# Side-chain swaps in a minibinder against an Acetivibrio DUF2383 protein

The target was a DUF2383 domain-containing protein from Acetivibrio, or possibly one domain of it. The site was a helical surface with exposed aromatic rings beside a cluster of glutamates.

Target sequence: MENTVVNELNTVLKGEHMAVESYDRFIHMVEDDRVKEEFQKILDDHKRHVKLLEKRIEELGGEPKEDLGFAGVMANAKLAMRTMGDKKTIDLVKQAYDGEGKGIAMVKEIIKGDLDDESAKLMQDILAKEHEHLFNINRIIEELEELN

Starting 86-residue binder: SDDDRAFKLKRGLRDLAYIHAYQPLPEAERTISELSARRLEVLEEAADIVLDLAERGELDGPGISEADLEFYRSLREITRRARARK

Predicted complex (target, then binder):
Amino acid sequence: MENTVVNELNTVLKGEHMAVESYDRFIHMVEDDRVKEEFQKILDDHKRHVKLLEKRIEELGGEPKEDLGFAGVMANAKLAMRTMGDKKTIDLVKQAYDGEGKGIAMVKEIIKGDLDDESAKLMQDILAKEHEHLFNINRIIEELEELN
Amino acid sequence: SDDDRAFKLKRGLRDLAYIHAYQPLPEAERTISELSARRLEVLEEAADIVLDLAERGELDGPGISEADLEFYRSLREITRRARARK
């Protein structure tokens, strides 16, 4: 079935769209310029992943899914509203950490599937970058916890 | 709190796994040398836990080989030496 690989890539693409939306929102909410700068680098990585996934899905004859829908937008808005106050920065950074961890878990499961070599290579590259994001976000968490 | 400590250790275990998965030892040594004293402390604790469980036969997983354990031993030594320099 051609759409097994396309469906799995679209599942990853959906996650990348959610990451783009989440990081864009986090950047607007965070007041610490160093955290904004790091989150911007991570956002740019996720935007690049969106483009790579869209291209790969089209190469496989599939249609990239772009629409998170109204429910997805509302869920992100509700999450952003719940994280306010002085603890807002570290809580947002911990949410970003959790989100990347969930992305890693999803990609690891998809890699176990029956992917063609080019799609598998893309998944490995995304996975490596998501691990790098966790490493860098942990630096931020540790720095913020030290200021307590 | 117990939740904060558990989360900190989880992040240390993930740092350890990241270094193991993506960095050969010379790169790992550079990465570890640049970590803060607090991150090094957590990283060493994570390495100790993994190695203690493995040496007692209580750690089991398809991704843990003898070569992996030797790499973790190297990371622990590198981390201890980096801590001594702080």

All structures and binding effects here came from computation, not measurement.

The binder's first helix ran along the site, from F7 against target Y97 to Y22 against target H131, while its third helix supplied R38 and R39. Swaps always refer to the binder, and residues numbered 94 or higher belong to the target. Each candidate was made from the current lead, initially the starting design.

1. R11K/R14P was evaluated for binding, and the prediction was strongly unfavorable. R11 had hydrogen-bonded to target N138 and formed salt bridges with E142 and E145, while R14 had rested on Y97 and L134. The variant could not be placed reliably. Proline may have disrupted the helix, and lysine may have failed to maintain arginine's polar network.

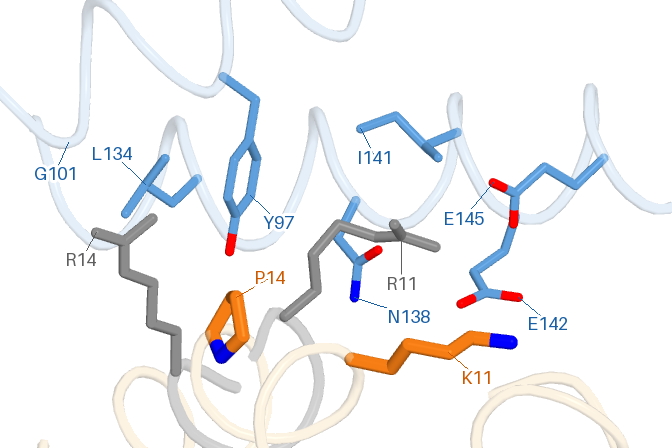
R11K/R14P laid onto the earlier pose near target Y97, L134, N138 and E142, with old side chains gray, new ones orange and target residues blue. Only one of the repeated predictions is pictured each time, with dashes for its possible hydrogen bonds; the text goes by what most predictions agree on, which may be fewer bonds.

2. The Y18R/R39H variant's predicted affinity sank far below the current lead's. Y18 had lain against target H131, E132 and F135, and R39 had hydrogen-bonded to the F135 backbone. No dependable pose emerged; losing either the tyrosine ring or arginine's reach could have been responsible.

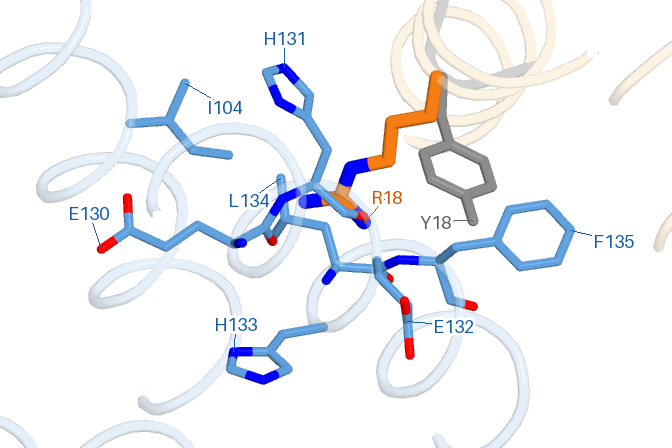
Y18R laid onto the earlier pose near target H131, E132 and F135.

3. The Y18W/R38E variant was expected to bind far less avidly than the current lead. R38 had paired with target E142 and touched E146, so a glutamate there plausibly met repulsion. Tryptophan's bulk may have contributed too, but the new contacts were uncertain.

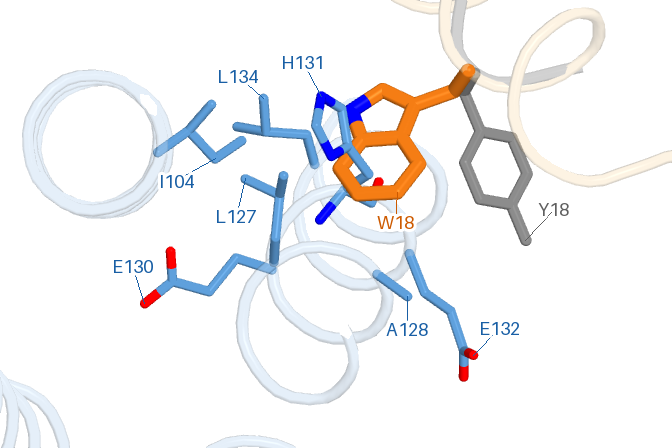
Y18W laid onto the earlier pose near target H131, E132 and L134.

4. F7H/K8R/R39N left the binder binding much less tightly in the prediction. F7 had nestled against target K94, Y97 and I141, whereas K8 had only grazed E142 and E145. Without a trustworthy pose, the likeliest suspects were the more polar ring at 7 and the shortened side chain at 39.

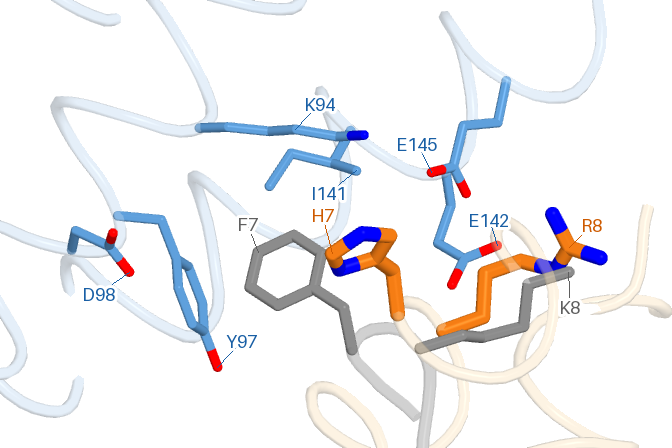
F7H/K8R laid onto the earlier pose near target K94, Y97, I141 and E145.

5. With R11I/R39K, the modelled grip was far worse, and no clear binding mode remained. Isoleucine could not reproduce R11's polar bonds to target N138, E142 and E145. Lysine preserved the charge at 39, but its own effect could not be separated out.

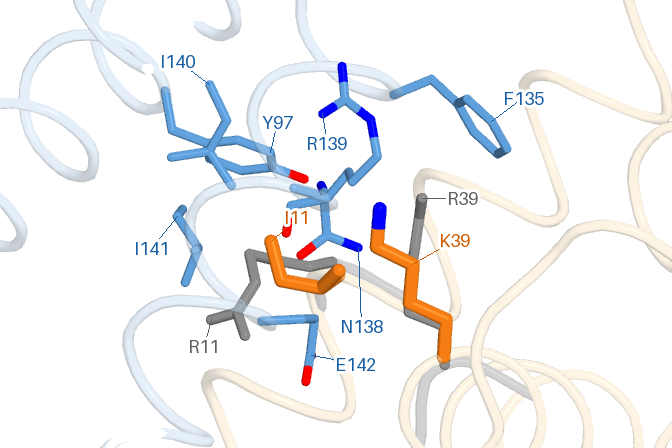
R11I/R39K laid onto the earlier pose near target Y97, F135, N138 and E142.

6. Next came D4E/F71K, which raised the predicted affinity. D4 had brushed target K94, E4 made no lasting contact, and position 71 in the fourth helix had none before or after. The contacts did not explain the gain. This candidate became the current lead.

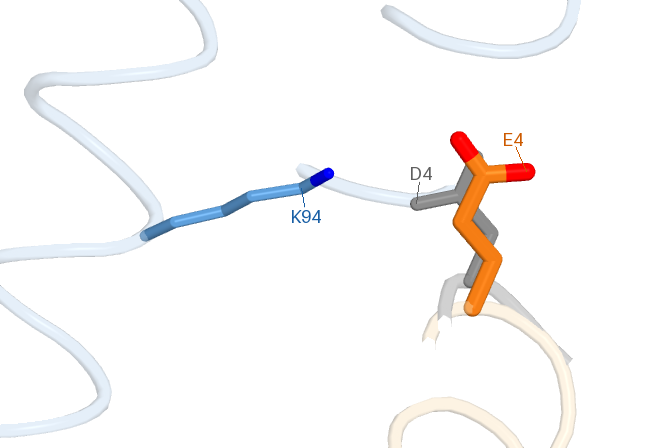
D4E beside target K94.

7. For K8R/R14H/A47L, the computed verdict on binding was favorable. H14 kept the arginine's packing against target Y97 and L134, which may suit a compact ring. R8 still only skimmed E142 and E145, position 47 stayed out of the interface, and binder L35 regained a contact with target F135. No single swap could be credited, and all three were carried forward.

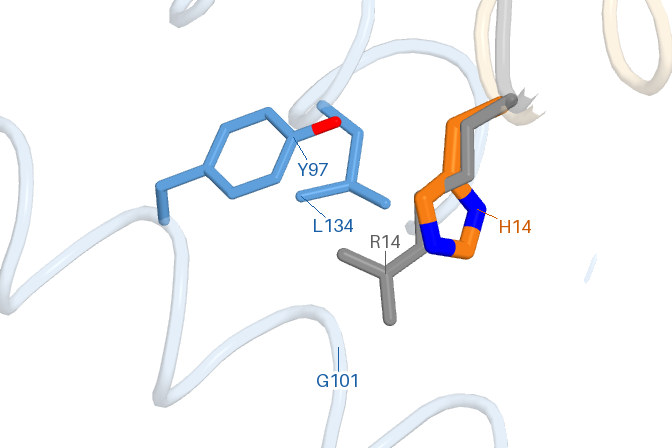
R14H beside target Y97, G101 and L134.

8. The F7I/H14F/D15S variant's predicted affinity fell far below the current lead's, and its placement was unreliable. The swaps removed the F7 ring from target Y97, enlarged the ring beside L134, and took away the carboxylate that had hydrogen-bonded to N138. Any of these could have hurt.

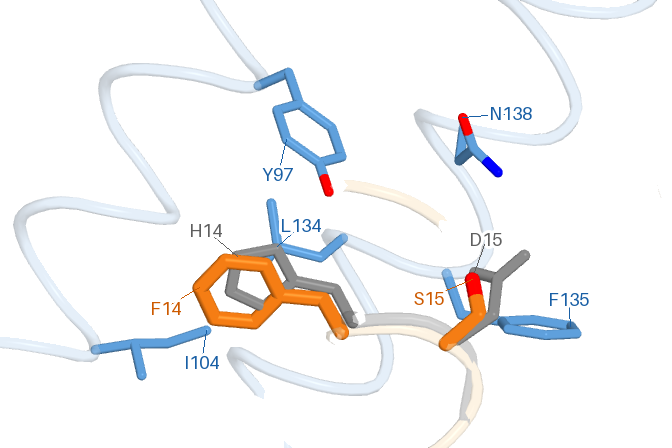
H14F/D15S near target Y97, L134, F135 and N138.

9. Y18W/R38H was predicted to bind much less avidly than the current lead. W18 still touched target H131, E132 and F135, but H38 made a hydrogen bond to E142 in place of a salt bridge. Binder I19 also lost contact with F135, and binder R39 came close to the like-charged target R139. Weaker charge pairing and disturbed packing were both plausible costs.

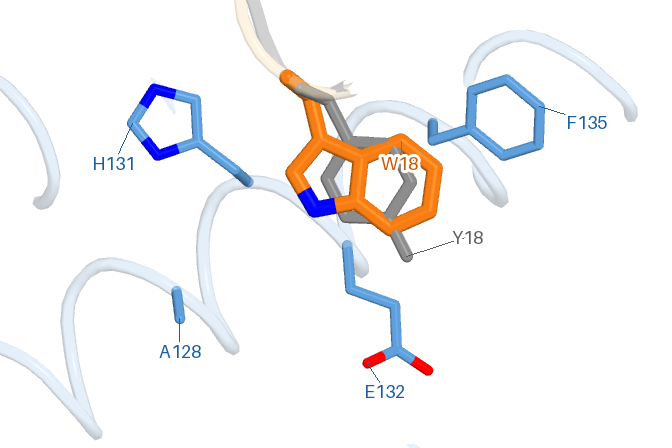
Y18W beside target A128, H131, E132 and F135.

10. R11K/Y18N was expected to leave the binder far more loosely bound, and it gave no convincing pose. Lysine retained the charge facing target E142 and E145 but lacked arginine's forked hydrogen-bonding head, while asparagine offered H131 and F135 no ring. Either loss might have sufficed.

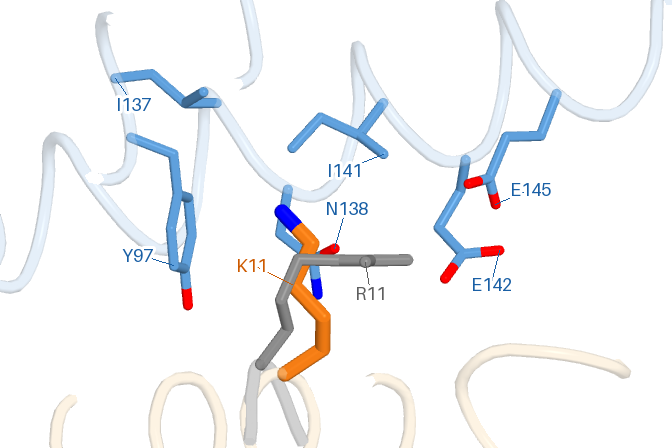
R11K laid onto the earlier pose near target Y97, N138, E142 and E145.

11. With Y18H/Y22F, the binder gripped worse in the model. H18 still met target H131, E132 and F135, F22 still met A128 and H131, and binder K10 even gained a salt bridge to target D98. The contacts left the decline unexplained, though keeping both rings may have limited it.

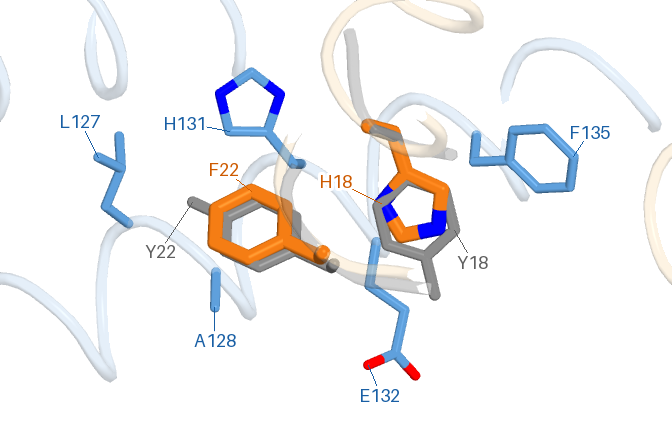
Y18H/Y22F beside target A128, H131, E132 and F135.

12. R11D/D15L sharply lowered the computed affinity relative to the current lead. Both original residues had hydrogen-bonded to target N138. The new arrangement was uncertain, but leucine's side chain could make no such bond, and E142 and E145 would probably have repelled an aspartate at 11.

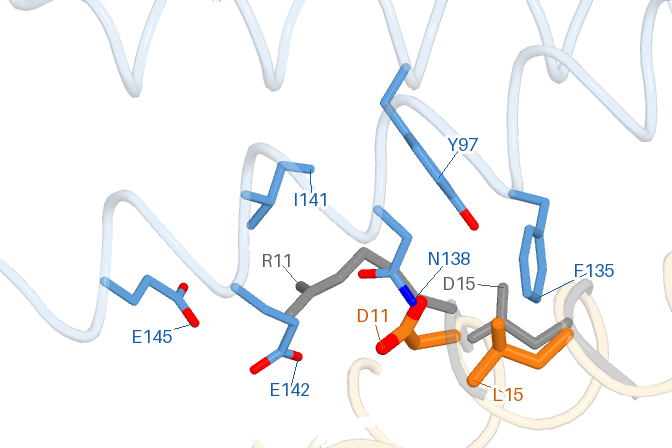
R11D/D15L laid onto the earlier pose near target F135, N138, E142 and E145.

13. The binding prediction for D15E/Y18D/Y22W was heavily unfavorable, with no credible pose. Aspartate replaced the ring at 18 with a negative charge near target E132. The longer acid at 15 may also have fitted poorly at N138, as might the larger ring at 22 against A128 and H131.

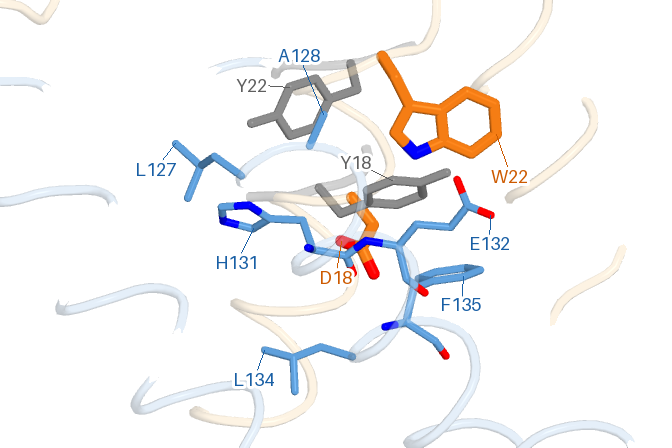
Y18D/Y22W laid onto the earlier pose near target A128, H131, E132 and F135.

14. The D15Y/Y18K variant's modelled affinity dropped far beneath the current lead's. D15 and Y18 had both leaned on target F135, and their replacements could not be located with confidence. Tyrosine may have crowded the space by N138, while lysine gave up a flat packing surface.

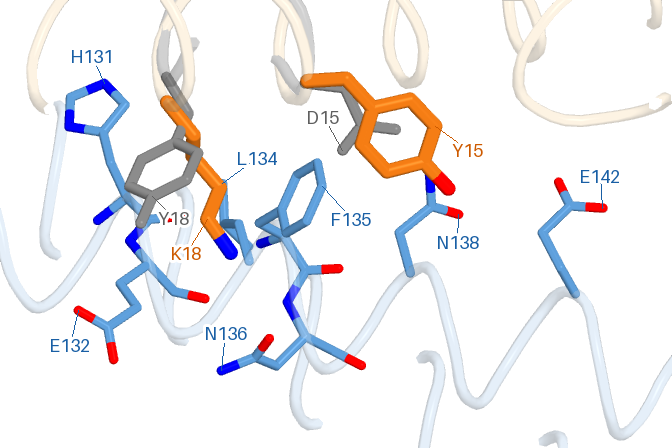
D15Y/Y18K laid onto the earlier pose near target H131, E132, F135 and N138.

15. V42T/E55D was expected to bind more avidly than the current lead. Neither third-helix position held a steady target contact before or after, but binder R38 gained a salt bridge to target E145. That suggested an indirect effect, perhaps on how the helix sat. Both swaps were kept.

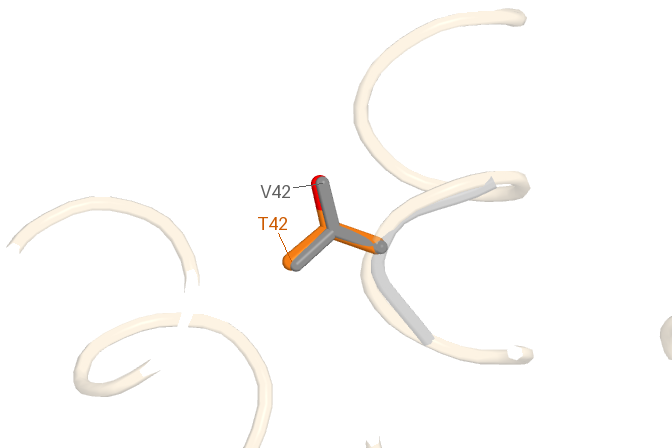
V42T, with no target residue close enough to be drawn.

16. R8Q/H14V/Y22H left predicted binding much weaker and the pose unresolved. R8 had scarcely reached target E142, so the likelier costs were valine, a poorer helix former with less reach toward Y97 and L134, and the smaller ring facing A128 and H131.

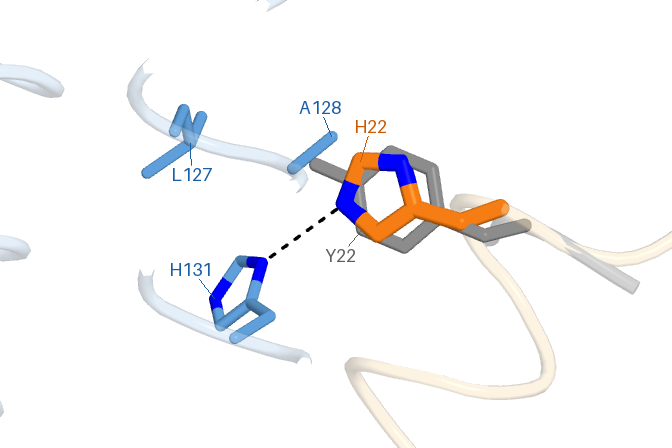
Y22H near target L127, A128 and H131.

17. With K10L/Y22M, the computed grip was much poorer. L10 settled against target Y97, which K10 had only brushed, but M22 lost the tyrosine's hold on A128 and H131. The binder shifted, R11 and R38 lost their salt bridges to E142, and R39 parted from target R139. Those losses apparently outweighed the new packing.

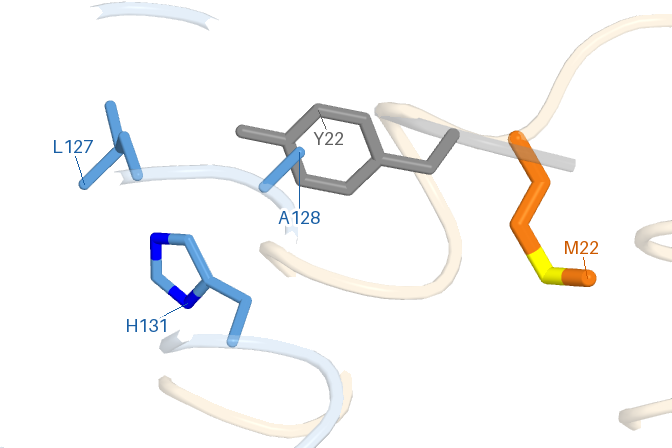
Y22M near target L127, A128 and H131.

18. For D15E/Y22H, the predicted affinity was greatly lowered, and no reliable complex emerged. Glutamate kept the charge at 15, but its extra methylene may have spoiled the hydrogen bond to target N138. Histidine may also have covered A128 and H131 less well than tyrosine.

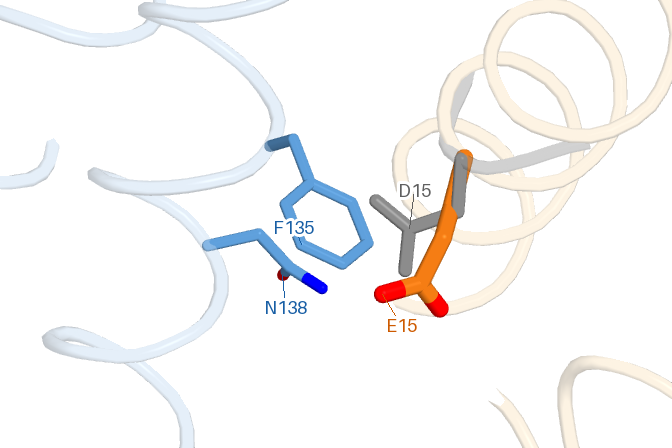
D15E near target F135 and N138.

The best design was candidate 15, which carried D4E/K8R/R14H/V42T/A47L/E55D/F71K. It had a confidently modelled interface and was predicted to bind far better than the start.

Final sequence: SDDERAFRLKRGLHDLAYIHAYQPLPEAERTISELSARRLETLEEALDIVLDLADRGELDGPGISEADLEKYRSLREITRRARARK

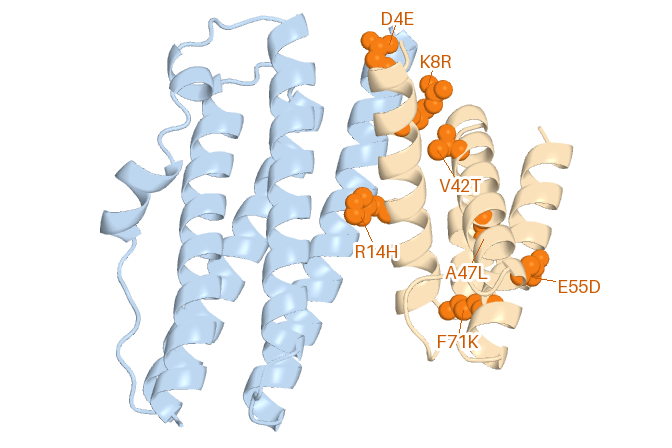
The whole final complex, with the target pale blue, the binder pale orange and side chains that differ from the start as orange spheres.

For this target, the predictions favored a binder with arginine at 11, reaching target N138, E142 and E145, and a short acid at 15 sharing N138. They favored phenylalanine at 7 and histidine at 14 against target Y97, and tyrosines at 18 and 22 around H131. Binder I19, T31 and L35 helped surround target F135, R39 bonded to its backbone, and R38 paired with E142 and E145.

The changes to avoid, by these predictions, were acids facing the target's glutamates, proline in the first helix, and replacements at binder positions 7, 11, 15, 18, 22, 38 or 39, even conservative ones. Because swaps always came in groups, each individual preference remained an inference. The predicted gains came from candidates that preserved this core and changed mostly residues at or beyond its edge.